# Designing a minibinder for oligoribonuclease

The target is oligoribonuclease from an unclassified Candidatus Dependentiae bacterium, a member of an enzyme family that degrades very short RNAs.

Target sequence: MMEKKIFTEAPLVWIDLEMTGLDIARDVILEIAVVLTDSQLSEIARGPNLVISHPQHVLDDMDETCTAMHTKSGLTTDVINSTVSLKSAQEQVIKFLKEHCRSGQSPLCGNSVWQDKIFLTRYMPNIINFLHYRIIDVSTIKQLVQCWYPASEYKKFQKKEGHRALDDIYESIDELRWYRQHFFVSK

Starting binder, 67 residues: MTPERLEFLRAFLESRAYRSRFSVPSASELGDPAFVASMPAAVRRRIARKLAERFGDDPEVRALYER

Predicted structure:
């Protein structure tokens, strides 16, 4: 079985979620996107990018800031029009991960991704159970850079605004590439 | 709606943004009837109430956010 499948390195699994808010007790996932890179941050594959359907009362119950932001990005409309269930979204992501990764070997990557991990653990646990327990959180690197370097250096990286999950993944990958280039010792 | 009320609303929404991934609409967008109409009606009513708490009842706010 394994002799036909060769893993030279574990891919990095980049996930971003959009949610109704950050309270795990009441908030839910609205959008998920997945991208794979190698350890050098070169893209291997673009995975699912899915908006998850929810009843109207879920959107009615969002706070005003989340509503305004998701309306501006178009996500509110996409949720209303979506036919993708949470269960189907998880199944599509797992299928994609199994096509490219060995179970238990790939870390979860993203920006403030510890928050995404809490939501995935509750709502899409099969994804978390498939991944390695360690994470790569770009916000940790951001925090260290801000602790150790003057604002004149770290503010040179400019993020785009108006985020959707897939766009935010590429922003996070670009941000980590930028930190590597400017603040990590080469070779 | 007056620029003062729009800027108050924008600043209020921004103050409750808990992550840099939140892109709060501009004051211009928050006063645009087409944009406001694309928000759930229940949320528009809550915004109208928040503005009324700060500035008192205002027919222009009701016309835009409670229509």

The site centres on a mostly helical stretch of the target, from Leu59 to Lys72. It is acidic around Asp60, Asp63 and Glu64, and continues through uncharged residues including Thr67, Ala68, Met69 and Thr71.

All structures here are computed rather than measured, as is every verdict on whether binding strengthens, weakens or holds. Each variant is made from the best design so far, called the incumbent, and compared with it.

## V24N and A42E

Does the variant with V24N and A42E gain or lose predicted affinity?

Prediction: It loses a great deal. In the incumbent, binder loop residue Val24 grazes target Lys72, and Ala42 in helix 4 rests against target Asp60. The variant cannot be placed reliably on the target. A glutamate beside Asp60 may be repelled, but the two replacements cannot be judged separately. Both are dropped.

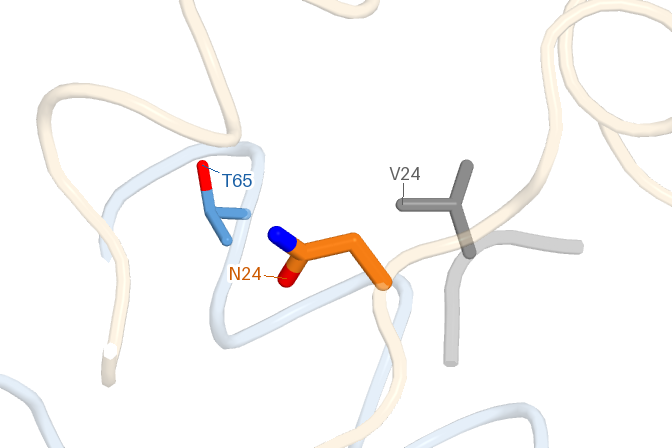
V24N near target Thr65, with the old side chain gray, the new one orange and the target residue blue. These views use one predicted model apiece and draw its polar contacts as dashes; the discussion ignores those that don't recur across predictions.

## R16L

Which way does predicted affinity move with R16L?

Prediction: Downward. Arg16, in binder helix 1, only brushes target Thr65, yet with leucine the binding arrangement becomes uncertain. So light a contact explains little, though a positive charge may be useful near the target's acidic residues. Arg16 stays.

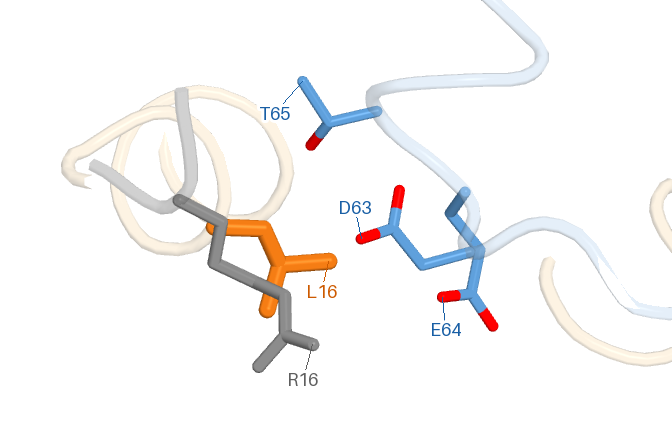
R16L beside target Asp63, Glu64 and Thr65.

## R21V

Is binding expected to rise after R21V?

Prediction: No, it stays about flat. Binder loop residue Arg21 has marginal contact with target His163, and valine finds no steady partner. Binder Ser23 gains packing and a hydrogen bond with His163, while binder Tyr18 and Phe22 lose contact with target Cys66 and Met69, respectively. These shifts may cancel out. The incumbent stands.

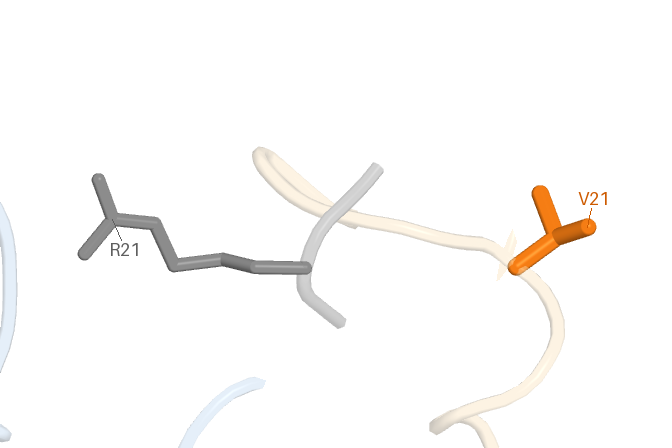
R21V, with the old binder laid onto the new pose and no target residue close enough to draw.

## R46H

Does the R46H variant gain or lose modelled affinity?

Prediction: It loses heavily. From binder helix 4, Arg46 hydrogen-bonds to the backbone of target Asp60 and Met62, and both lies against and forms a salt bridge with Glu64. Histidine yields no dependable complex. Being shorter and mostly uncharged, it probably cannot replace this network, and Arg46 is retained.

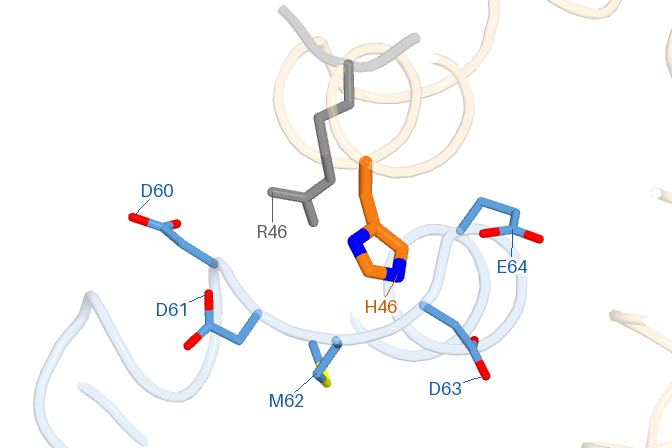
R46H beside target residues Asp60 through Glu64.

## R21T and I47Y

Where does computed affinity go with R21T and I47Y?

Prediction: Sharply downward. Binder Arg21 hardly reaches target His163, whereas Ile47 in helix 4 sits against target Glu64. The variant's placement is uncertain. Since valine is tolerated at position 21, crowding by the larger tyrosine is a plausible cause, but neither replacement is tested alone. Neither is kept.

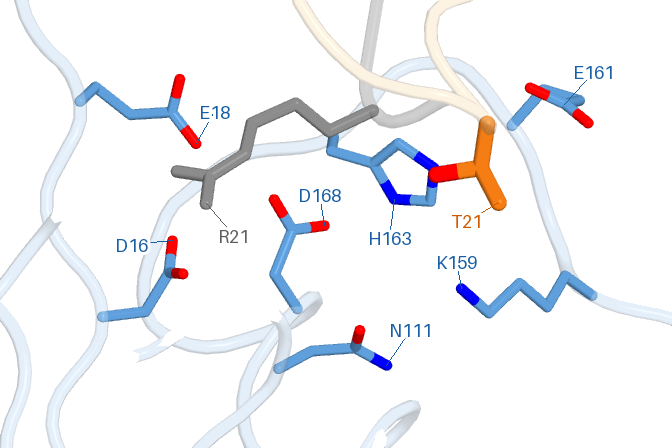
R21T, with the variant laid onto the earlier design's pose, near target residues including Asp16, Glu18, His163 and Asp168.

## F12W

Does predicted binding rise after F12W?

Prediction: Yes, it rises. Phe12 in binder helix 1 makes no consistent target contact, but tryptophan lies against target Glu64. The larger ring probably spans a gap that phenylalanine leaves open, and even a charged glutamate offers methylene groups for packing. F12W joins the incumbent.

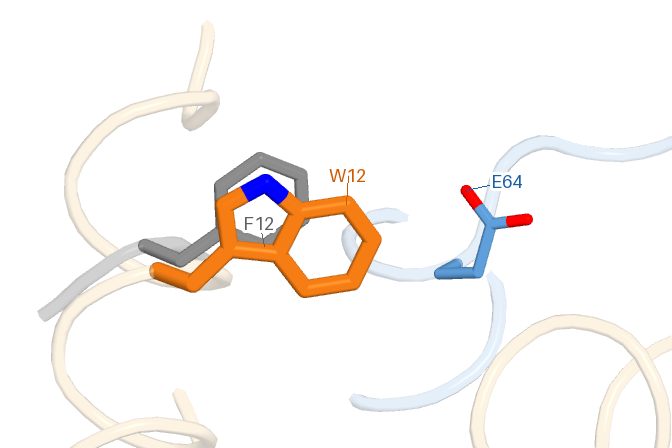
F12W beside target Glu64.

## P3D

Is the P3D variant expected to gain or lose affinity?

Prediction: Neither; affinity is essentially unchanged. At this position near the start of binder helix 1, neither proline nor aspartate steadily touches the target, which probably explains the indifference. Pro3 remains.

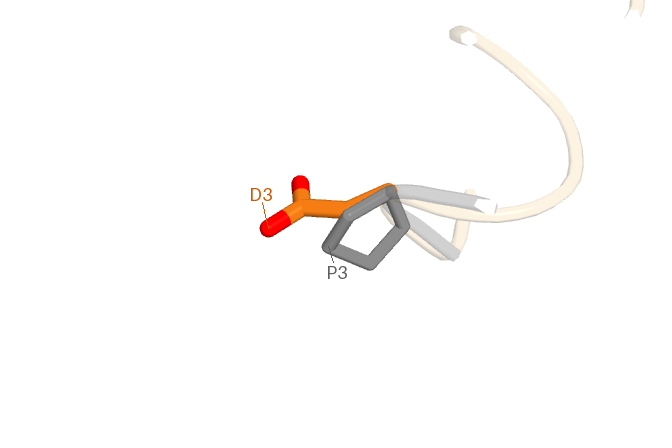
P3D, with no target residue near enough to draw.

## F22R and V24L

In which direction do F22R and V24L move modelled affinity?

Prediction: Upward. In the incumbent's loop, Phe22 nestles against target Thr65, Cys66 and Met69, while Val24 skims Thr65 and Lys72. The new Arg22 forms salt bridges with target Glu18 and Asp168, and Leu24 takes up contact with Met69.

The loop thus appears to add charge pairing while preserving hydrophobic cover of the methionine. The credit belongs to the pair, and both replacements are carried forward.

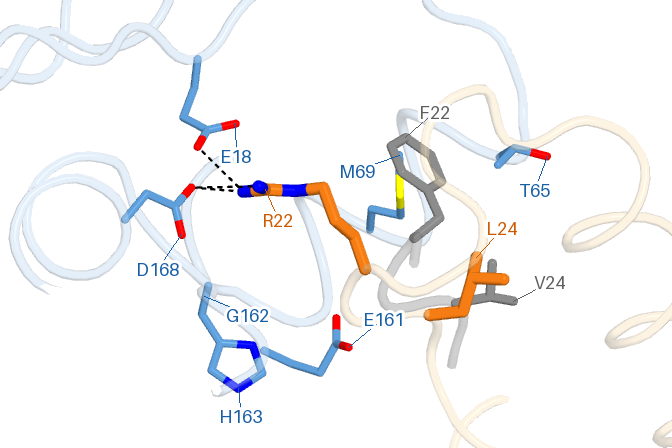
F22R and V24L among target residues including Glu18, Thr65, Met69 and Asp168.

## R16K

Does computed binding strengthen after R16K?

Prediction: No, it holds roughly level. In the current incumbent, binder Arg16 forms a salt bridge with target Glu64. Lysine gives up that bridge and only grazes Thr65. This suggests that positive charge near the acidic patch matters more than the particular bridge. The incumbent keeps arginine.

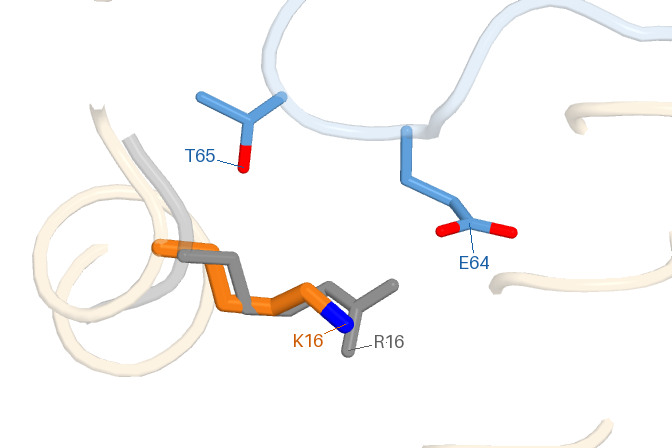
R16K beside target Glu64 and Thr65.

## S23R

Does the S23R variant gain or lose predicted affinity?

Prediction: It suffers a large loss. Binder loop residue Ser23 fits against target Lys72 and His163 and hydrogen-bonds to the histidine. With arginine, no convincing binding arrangement emerges. A long, positive side chain may crowd this spot or be repelled by Lys72. Serine stays.

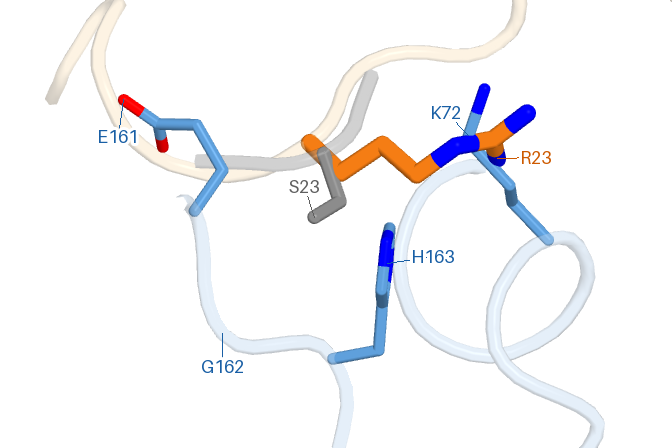
S23R, with the variant laid onto the earlier design's pose, near target Lys72, Glu161, Gly162 and His163.

## R46N

Which way does expected affinity shift with R46N?

Prediction: Far downward. Binder Asn46 touches and hydrogen-bonds to target Glu64, but lacks arginine's salt bridge and its bonds to the backbone of Asp60 and Met62. Nearby, binder Pro40 loses target Leu59 and Thr76, and binder Ala42 loses Asp60.

New salt bridges from binder Arg19 to target Asp16 and Asp116 do not make up the difference. Taken with R46H, this suggests that arginine's reach and multiple hydrogen-bond donors anchor this end of the interface. The replacement is rejected.

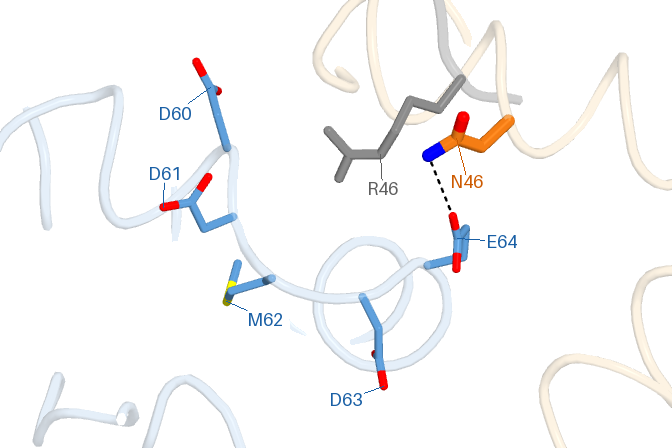
R46N beside target residues Asp60 through Glu64.

## S38L

Is binding predicted to rise after S38L?

Prediction: Yes, it strengthens. Ser38 in binder helix 3 makes only glancing contact with target Thr71, Thr76 and Thr77. Leucine settles against Thr71, plausibly burying the threonine's methyl group under a larger nonpolar surface. S38L enters the incumbent.

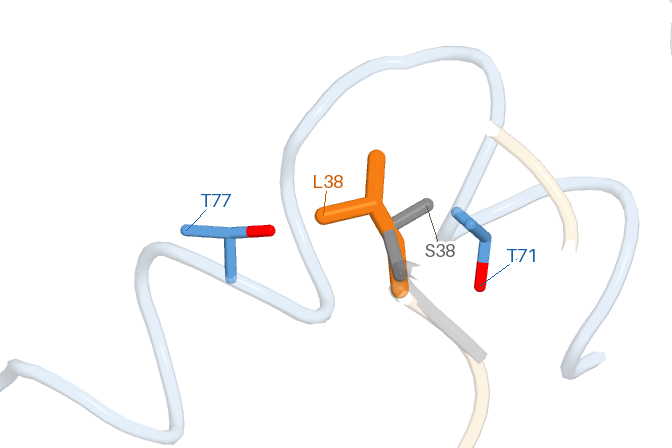
S38L beside target Thr71 and Thr77.

## L13M

Does the L13M variant gain or lose computed affinity?

Prediction: Neither; it is about the same. Leu13 in binder helix 1 lies against target Glu64 and Thr65, with a backbone hydrogen bond to Thr65. Methionine preserves all of this and also reaches Ala68, without evident benefit. Either hydrophobic side chain seems adequate, and leucine remains.

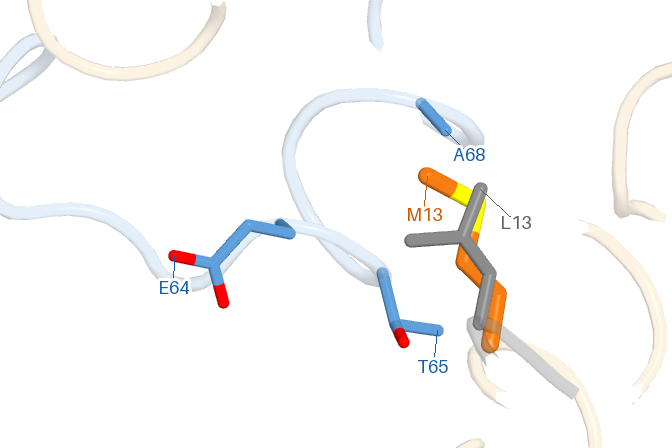
L13M beside target Glu64, Thr65 and Ala68.

## R16D

Where does predicted affinity move with R16D?

Prediction: Downward. Binder Asp16 touches target Thr65, but the salt bridge to Glu64 is gone and a negative charge now sits near target Asp63. Trading attraction for repulsion is the likely cost. The incumbent is unchanged.

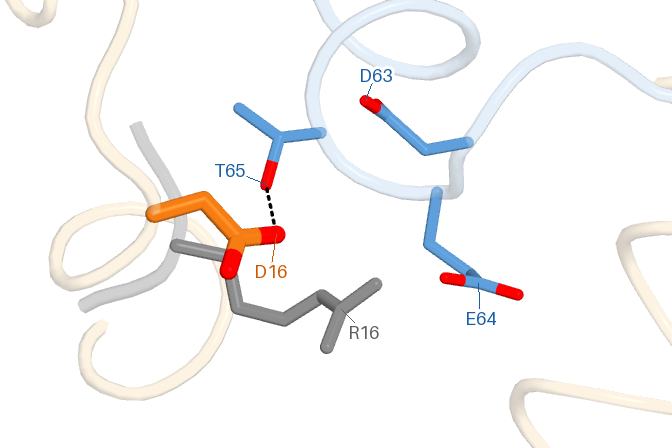
R16D near target Asp63, Glu64 and Thr65.

## R16Y

Does modelled binding rise after R16Y?

Prediction: No, it falls steeply. Binder Tyr16 forfeits the bridge to target Glu64 and scarcely meets Thr65, while binder Leu13 loses its own packing against Thr65. The ring may disturb its neighbour as well as removing the charge. Arg16 stays, and of the four replacements tried here, only the positive one preserves predicted affinity.

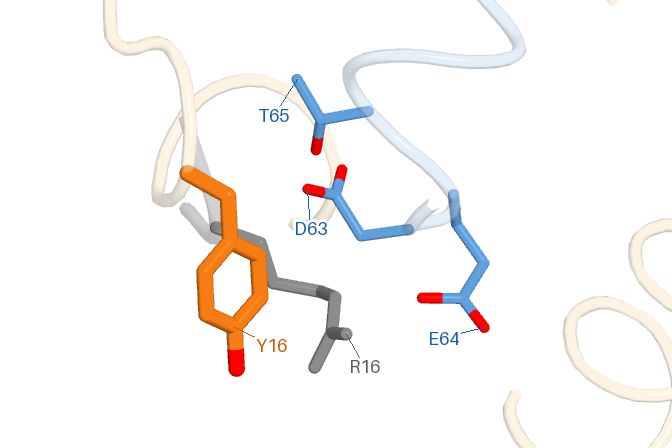
R16Y near target Asp63, Glu64 and Thr65.

## Y18V and F35H

Does the variant with Y18V and F35H gain or lose expected affinity?

Prediction: It loses affinity. Both binder positions keep their target partners: Leu22 for loop residue 18, and Thr71 and Lys72 for residue 35 in helix 3. Binder Arg19 and Met39 gain contacts with target Leu22 and Ala68, respectively, but binder Leu38 loses Thr71.

Smaller valine and more polar histidine may pack less effectively, although their effects cannot be separated. Neither is adopted.

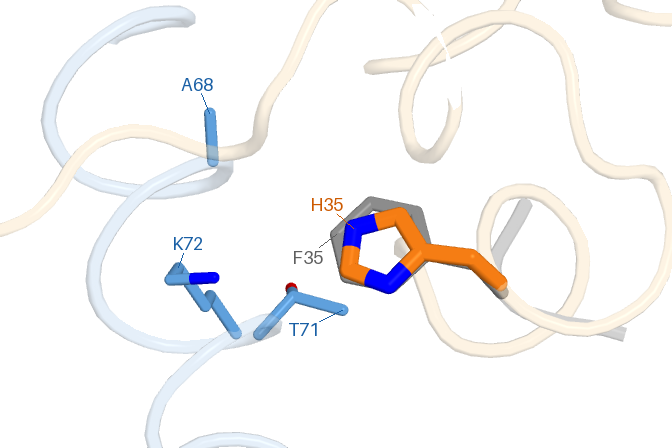
F35H beside target Ala68, Thr71 and Lys72.

## R19K and P40V

Which direction does computed affinity take with R19K and P40V?

Prediction: Steeply downward. In the binder's loops, Arg19 lightly touches target Met69 and Pro40 rests on target Leu59. The variant has no trustworthy placement. Proline's rigid ring may shape the approach to helix 4, but the contacts do not reveal which replacement is responsible. Both are discarded.

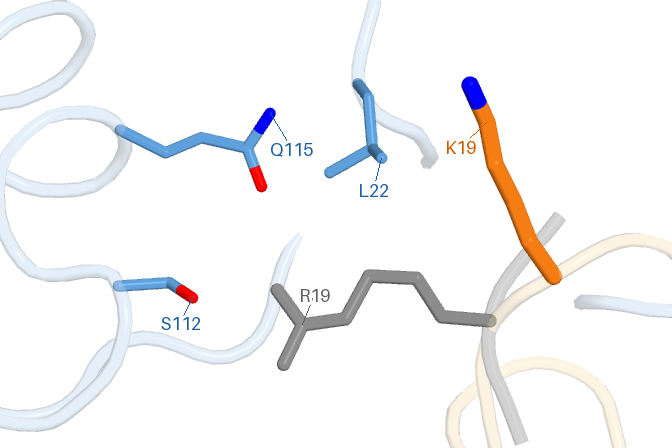
R19K, with the variant laid onto the earlier design's pose, near target Leu22, Ser112 and Gln115.

## The design with F12W, F22R, V24L and S38L

The best design overall carries these four replacements and is predicted to bind far better than the starting binder, with a confidently modelled interface.

Final sequence: MTPERLEFLRAWLESRAYRSRRSLPSASELGDPAFVALMPAAVRRRIARKLAERFGDDPEVRALYER

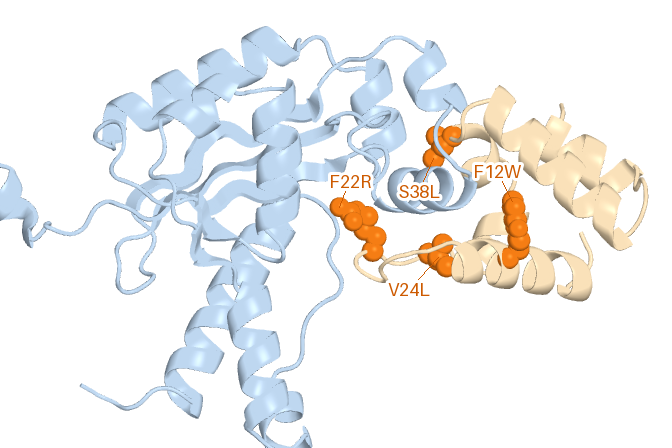
The final complex, with the target pale blue, the binder pale orange and the side chains that differ from the start as orange spheres.

The loop's contacts in this model differ from those first seen with F22R and V24L. Binder Arg22 now lies against target Met69 and His70, while binder Arg21 forms salt bridges with target Asp16 and Asp168. The exact charge pairings in this loop therefore deserve caution.

## What this target wants from a binder

Along the target's acidic stretch, the predictions favor arginine at binder position 46, where it engages both backbone and Glu64, and a positive side chain at position 16. They also favor hydrophobic packing around target Glu64, supplied by binder Trp12, Val43, Ile47 and either leucine or methionine at 13.

Around target Met69, Thr71 and Lys72, the favored design offers nonpolar side chains at binder positions 24, 25, 35, 38 and 39, with binder Glu29 pairing with the lysine. Its loop combines Arg22 and Leu24 with a small Ser23 between them.

The predictions argue against histidine or asparagine at binder position 46, uncharged or acidic residues at 16, and arginine at 23. They also disfavor V24N with A42E, R21T with I47Y, Y18V with F35H, and R19K with P40V, though only as pairs. Overall, they favor keeping the charged anchors while enlarging side chains that fall just short of the target, as tryptophan at 12 and leucine at 38 do.